Biochemist: What is the target, and where does the nanobody sit?

Structural biologist: It is a polymerase nucleotidyl transferase domain-containing protein from an Actinomycetes bacterium, or possibly one domain of it. The site is mostly helical, with leucines among many glutamates. All the structures and binding effects here come from computation, not measurement.

Biochemist: The target sequence is MKNKLEELKVERVTIIELAKKHKAFNVAVFGSVARGNENSKSDIDFLVDFELGASLIDQAALRIDLCELLETEIDLISRKALRASDRNILQDAIYI

The starting nanobody, numbered sequentially along its chain, is QVQLQESGGGLVQAGGSLRLSCAASGTLTRKDVMGWYRQAPGKEREFVATIYAIGFANYADSVKGRFTISRDNAKNTVYLQMNSLKPEDTAVYYCAVRRLGSPEPDYWGQGTQVTVSS

Predicted complex (target, then binder):
């Protein structure tokens, strides 16, 4: 089974440019892909920062674009939206 | 199995333009990323541009703003519009296809020569 994290890194330039288009930066992955225990049906969980002035429309559009780009299920979370109970996400996150 | 055939190369004066085409035979999927690479004499093959099935494109810094990659999915054809050509753009240009997540192309064309004279 291929390592999805390494496959994502192949696409990193495109992922970063797509994020930038939607006012996002500091793109990281978390969850099973970051831990290396994903399977072929696992979602890819992205953690990002948004620029001041970005909206929920930017976040929704980025998620859709990543889903179309990568041909897989995407979960996308703003770093500023994390709660204290989400500390494991920050510990797992690997910047691409 | 995919076969790639480039066309449109030639000799052009600096500042001029050329449009390269690459027709793919066989079946491509949305996970197939098409692109252009080039190799000048005595140098390693280098990335020029890629385009994803959904239309997102990436460029090498050396060609940004001068080259435009586009894709016609109905014709399985990728194009490279090269404007403001410079002598350092002289190379054999190769069409290539890689799968999403793969660092190397799976298929290469035979190449087409582009020569830019000063």
């Amino acid at each position: 089974m291929k390592n999805k994290l390494e496959e994502l890194k192949v696409e990193r330039v495109t992922i970063i440019e797509l994020a930038k288009k939607h006012k996002a930066f500091n793109v990281a992955v978390f969850g099973s892909v970051a831990r290396g225990n994903e399977n072929s049906k696992s979602d890819i969980d992205f953690l990002v920062d948004f620029e001041l002035g970005a909206s929920l429309i930017d976040q929704a559009a980025l998620r859709i674009d990543l889903c179309e780009l990568l041909e897989t299920e995407i979960d996308l979370i703003s770093r500023k939206a994390l709660r204290a109970s989400d500390r494991n996400i920050l510990q797992d996150a690997i910047y691409i | 199995q995919v076969q790639l055939q480039e066309s449109g190369g030639g000799l052009v004066q600096a500042g001029g333009s050329l449009r390269l085409s690459c027709a793919a035979s066989g079946t491509l999927t949305r996970k197939d990323v098409m692109g252009w690479y080039r190799q000048a004499p005595g140098k390693e093959r280098e990335f020029v541009a890629t385009i994803y099935a959904i239309g997102f494109a990436n460029y090498a810094d050396s060609v940004k703003g001068r080259f435009t990659i586009s894709r016609d999915n109905a014709k399985n054809t990728v194009y490279l519009q090269m404007n403001s050509l410079k002598p350092e753009d002289t190379a054999v240009y190769y069409c290539a296809v890689r799968r999403l997540g793969s660092p190397e192309p799976d298929y290469w064309g035979q190449g087409t020569q582009v020569t830019v004279s000063s």

In the nanobody's CDR3, the Gly101 backbone hydrogen-bonds to the target's Glu11. What does Gly101Phe do?

Structural biologist: Predicted affinity increases, making this the running best. The backbone keeps that bond and adds one to the target's Lys2, while the ring lies against Glu7, Glu11 and Leu70. It probably covers nonpolar surface that glycine leaves bare.

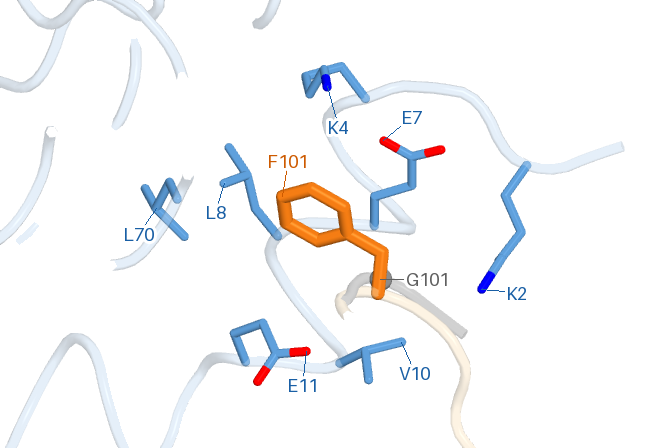
Gly101Phe near the target's Glu7, Glu11 and Leu70, with the old side chain gray, the new one orange and target residues blue. Dashes in these pictures mark polar contacts in a single prediction; the text follows the consensus of the predictions, so the two can differ.

Biochemist: Arg98, also in CDR3, forms a salt bridge with the target's Glu11. What about Arg98Tyr?

Structural biologist: Computed binding goes down sharply, and no reliable pose emerges. Losing the charge pairing is a plausible cause.

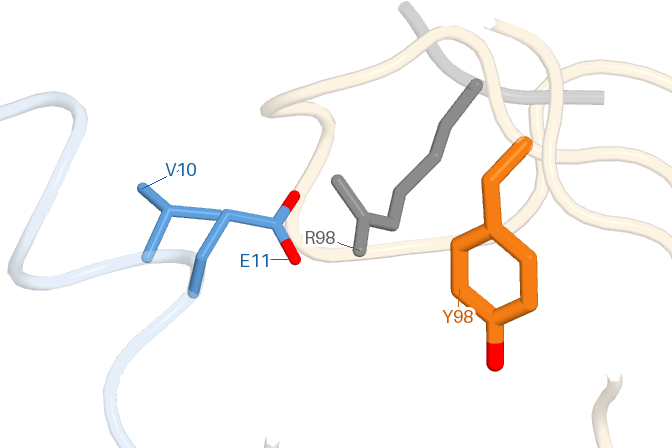
Arg98Tyr near the target's Val10 and Glu11.

Biochemist: Leu100 rests against the target's Glu11, Leu70 and Glu71, next to Phe101 on Glu7, Glu11 and Leu70. How does Leu100Val/Phe101Tyr fare?

Structural biologist: The calculation disfavors it, so Leu100 and Phe101 stay. Valine retains only Glu11. Tyrosine keeps the ring contacts and hydrogen-bonds to the Leu70 backbone, but the Lys2 bond goes. Shortening residue 100 may be the cost, though this design cannot separate the mutations.

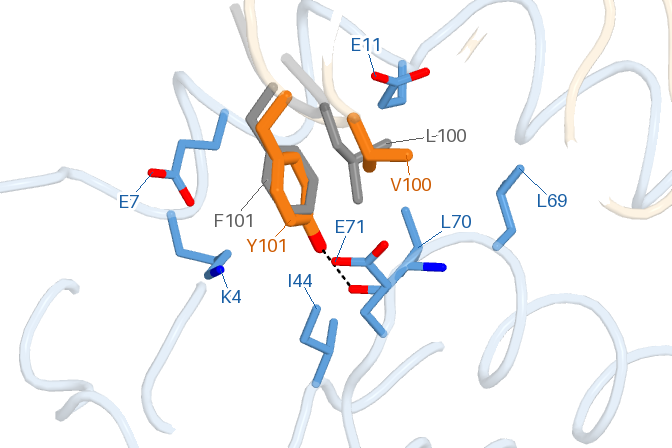
Leu100Val/Phe101Tyr near the target's Glu7, Glu11, Leu70 and Glu71.

Biochemist: In CDR1, Lys31 leans on the target's Glu71. And Lys31Tyr?

Structural biologist: It is predicted to be harmless, with no gain, so lysine stays. Tyrosine touches the same glutamate, suggesting that a charge is not essential here.

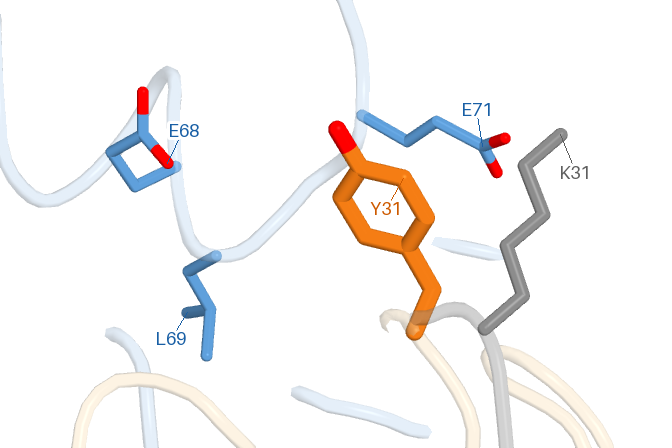
Lys31Tyr near the target's Glu68, Leu69 and Glu71.

Biochemist: Phe56 in CDR2 covers the target's Thr14, Glu17 and Leu18. What happens with Phe56Tyr?

Structural biologist: Predicted affinity hardly moves, and phenylalanine is kept. The ring meets the same residues, and the hydroxyl apparently finds no partner.

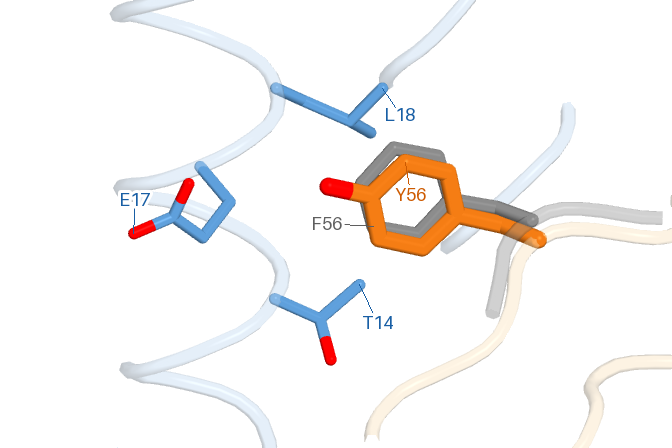
Phe56Tyr near the target's Thr14, Glu17 and Leu18.

Biochemist: Nearby, Ile54 sits against the target's Glu68 and Leu69. What about Ile54Met?

Structural biologist: The calculation favors it, and it joins Phe101 in the running best. Methionine keeps those neighbors and reaches Leu18 and Asp65, probably because it is longer and more flexible. The gain comes despite Phe101 losing its Lys2 bond and Pro103 leaving the target's Val10.

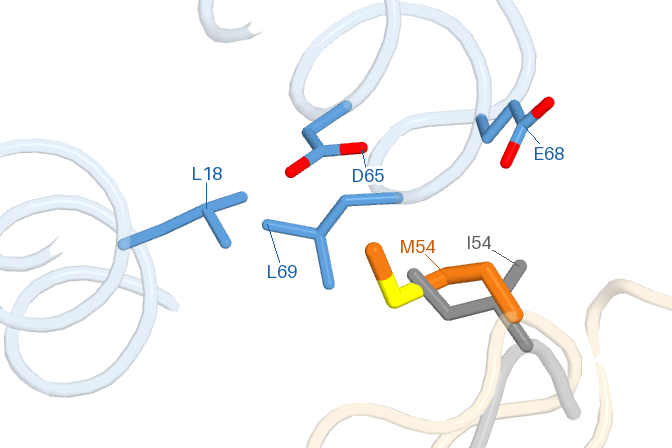
Ile54Met near the target's Leu18, Asp65, Glu68 and Leu69.

Biochemist: Arg98 pairs with the target's Glu11, while Ser102 only grazes Val10. How does Arg98Gly/Ser102Ile do?

Structural biologist: Predicted affinity decreases steeply, with no trustworthy placement, and both are dropped. Isoleucine could contribute, but the result resembles Arg98Tyr, which points to the missing arginine.

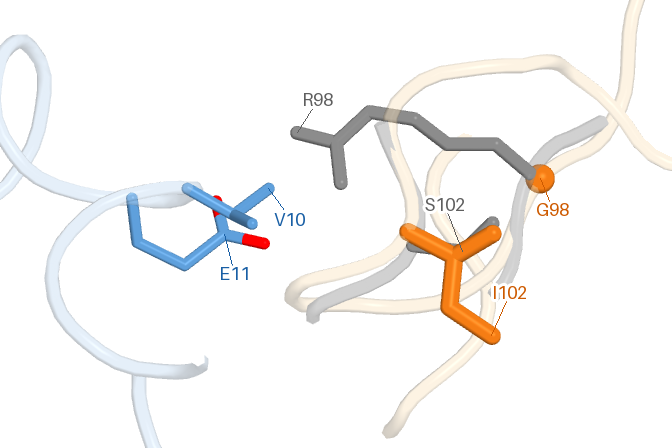
Arg98Gly/Ser102Ile laid onto the earlier design's pose, near the target's Val10 and Glu11.

Biochemist: Val33 in CDR1 has no consistent target contact, and Asn58 in CDR2 hydrogen-bonds to the target's Thr14. What does Val33Ile/Asn58Arg give?

Structural biologist: Computed binding goes up, and both enter the running best. Arginine keeps the hydrogen bond and lies along Val13, Thr14 and Glu17. Isoleucine just brushes Glu11, and Met54 loses Leu18. Arginine's longer reach is a plausible reason, but neither mutation is tested alone.

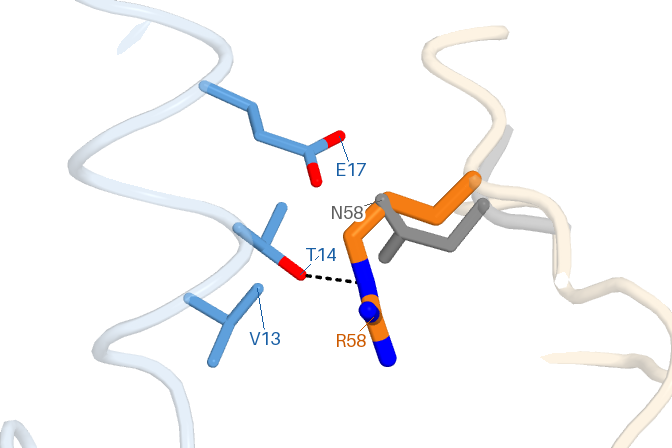
Asn58Arg near the target's Val13, Thr14 and Glu17.

Biochemist: Back to Phe56, on the target's Thr14, Glu17 and Leu18, and Ser102, skimming Val10 and Glu11. What about Phe56Ala/Ser102Val?

Structural biologist: The pair is predicted to be neutral and is not carried forward. Both new side chains make only glancing contact. Met54 regains Leu18, while Arg58 loses Glu17. The ring may be dispensable, although methionine or valine could be compensating.

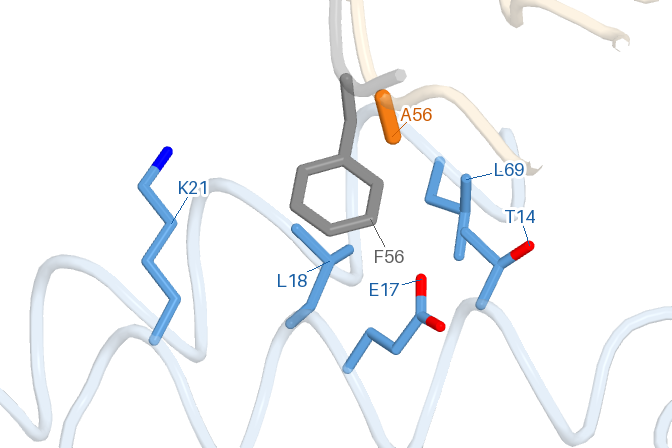
Phe56Ala near the target's Thr14, Glu17, Leu18 and Leu69.

Biochemist: And Leu100Val alone, where leucine touches the target's Glu11, Leu70 and Glu71?

Structural biologist: That is predicted to be harmful, so leucine remains. Valine holds only Leu70, though Phe101 picks up Leu8. It seems too short to span the patch, which could also explain the earlier Leu100Val/Phe101Tyr result.

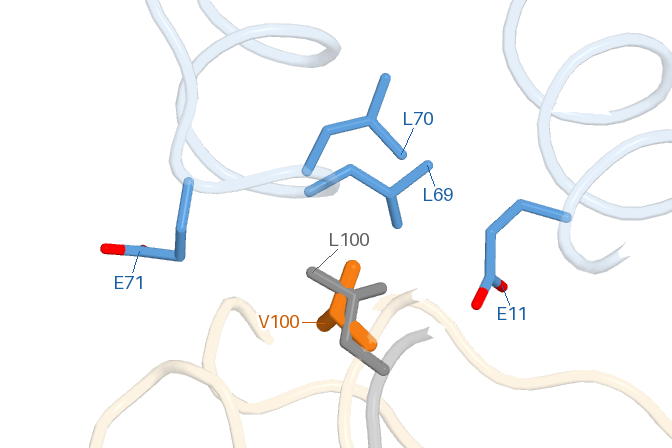
Leu100Val near the target's Glu11, Leu70 and Glu71.

Biochemist: Phe101 lies against the target's Glu7, Glu11 and Leu70. What does Phe101Trp do?

Structural biologist: Computed binding is essentially level, leaving the running best unchanged. Tryptophan keeps those contacts and the backbone bond, and adds Leu8. There is room for it, but phenylalanine may already cover the useful surface.

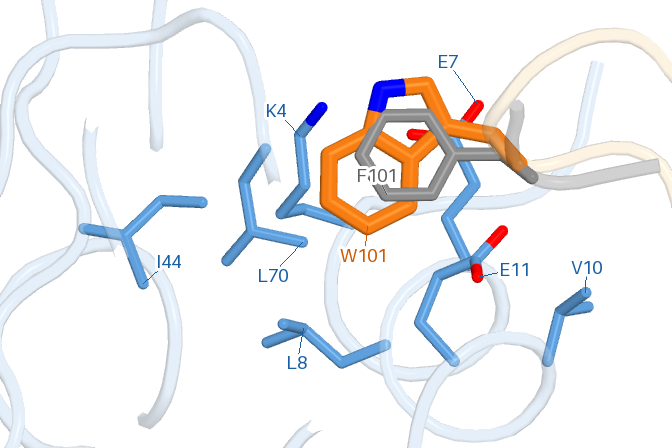
Phe101Trp near the target's Glu7, Leu8, Glu11 and Leu70.

Biochemist: And Phe101Gly, from the same contacts?

Structural biologist: The calculation strongly disfavors it, and Phe101 stays. The backbone bond to Glu11 survives, but the ring's packing disappears and Leu100 loses Glu71. That suggests the side chain itself supplies the benefit.

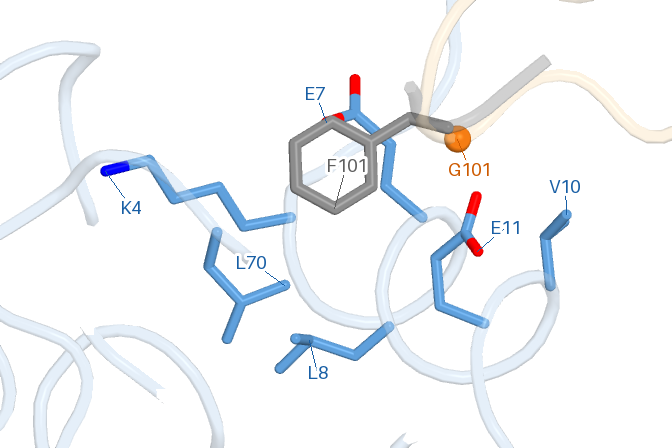
Phe101Gly near the target's Glu7, Glu11 and Leu70.

Biochemist: Tyr52 in CDR2 hydrogen-bonds to the target's Glu11 and Thr14, and nestles against both and Leu69. How does Tyr52Thr fare?

Structural biologist: Predicted affinity decreases greatly. Threonine only grazes Leu69, while Met54 loses Asp65 and Leu100 loses Glu71. It has a hydroxyl, but probably lacks the reach and bulk to fill tyrosine's place.

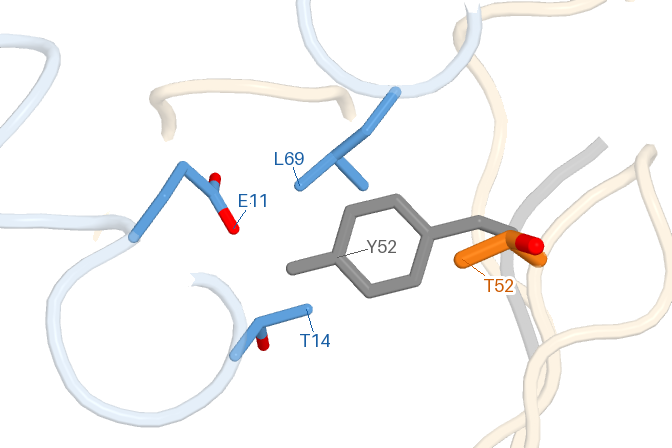
Tyr52Thr near the target's Glu11, Thr14 and Leu69.

Biochemist: Arg30 in CDR1 forms a salt bridge with the target's Glu71. What about Arg30Lys?

Structural biologist: It makes little predicted difference, and arginine is retained. Lysine still touches Glu71 without the salt bridge, so that pairing seems to add little.

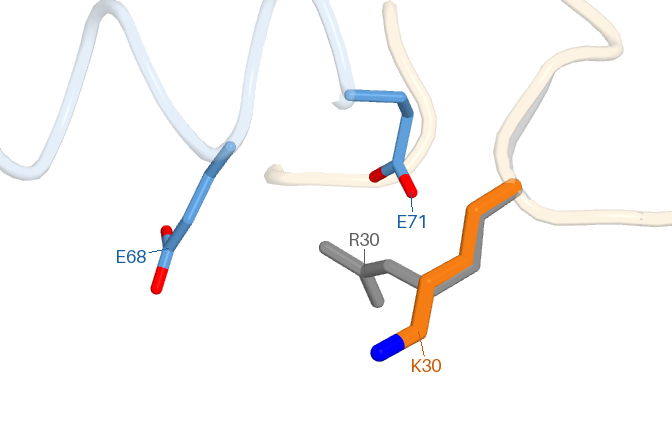
Arg30Lys near the target's Glu68 and Glu71.

Biochemist: Return to Tyr52, among the target's Glu11, Thr14 and Leu69. What does Tyr52Lys do?

Structural biologist: It is predicted to be very harmful. The nanobody shifts, with lysine forming salt bridges to Glu7 and Glu11 and a hydrogen bond to the Leu69 backbone. Residue 52 loses Thr14, Met54 loses Asp65 and Leu69, and Phe56 moves onto Glu68 and Leu69. Charge pairing apparently cannot replace the ring's fit.

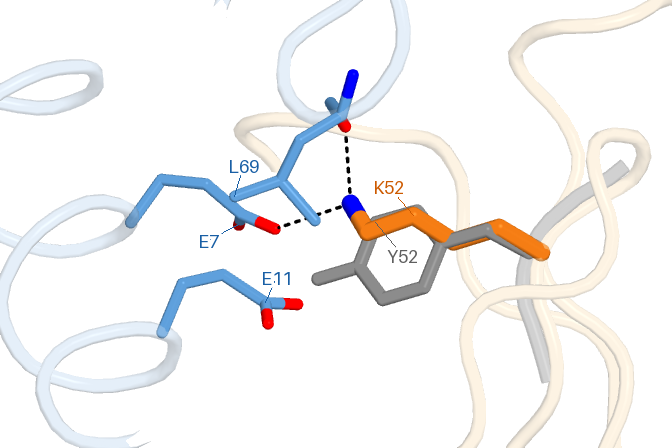
Tyr52Lys near the target's Glu7, Glu11 and Leu69, with the old binder laid onto the new pose.

Biochemist: And Tyr52Gln, at that same spot?

Structural biologist: Computed binding goes down a long way, and the pose is too uncertain to read contacts from. Tyrosine stays. Glutamine can hydrogen-bond, so the likely requirement is a rigid ring that both packs and positions its hydroxyl.

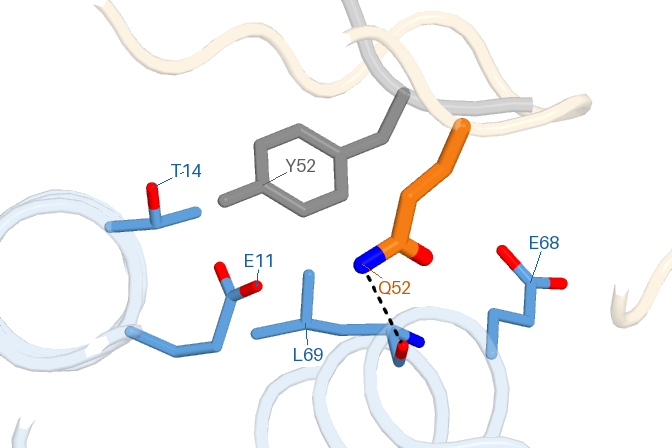
Tyr52Gln near the target's Glu11, Thr14 and Leu69.

Biochemist: Which design is best overall?

Structural biologist: Val33Ile/Ile54Met/Asn58Arg/Gly101Phe, with a confidently modelled interface and much higher predicted affinity than the start. Its sequence is QVQLQESGGGLVQAGGSLRLSCAASGTLTRKDIMGWYRQAPGKEREFVATIYAMGFARYADSVKGRFTISRDNAKNTVYLQMNSLKPEDTAVYYCAVRRLFSPEPDYWGQGTQVTVSS

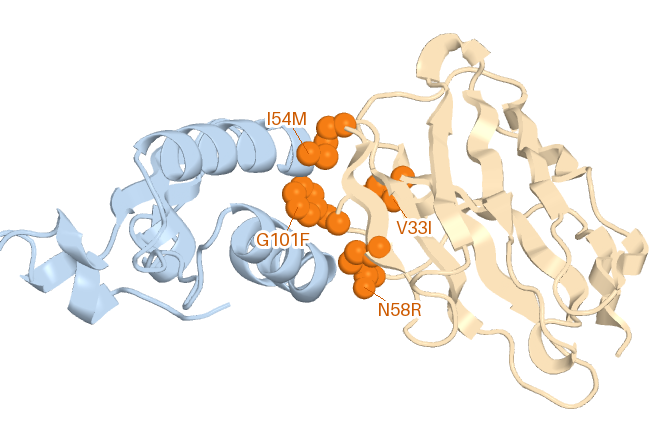
The whole final complex, with the target pale blue, the binder pale orange and side chains differing from the start as orange spheres.

Biochemist: So what does this target want from a binder?

Structural biologist: The predictions favor surrounding its Glu11 with the nanobody's Arg98 for a salt bridge, Tyr52 for packing and hydrogen bonding, and the backbone of residue 101. They favor Leu100 and phenylalanine or tryptophan at 101 over the target's Leu70, and flexible Met54 by Leu69. Arg58 along the Thr14 helix is favored together with Ile33. Nanobody positions 30, 31 and 56 look more tolerant.

The predictions argue against removing Arg98, shortening Leu100, stripping the ring from 101, or replacing Tyr52 with a smaller or flexible polar residue. Even on this acidic surface, extra salt bridges do not appear to make up for lost fit.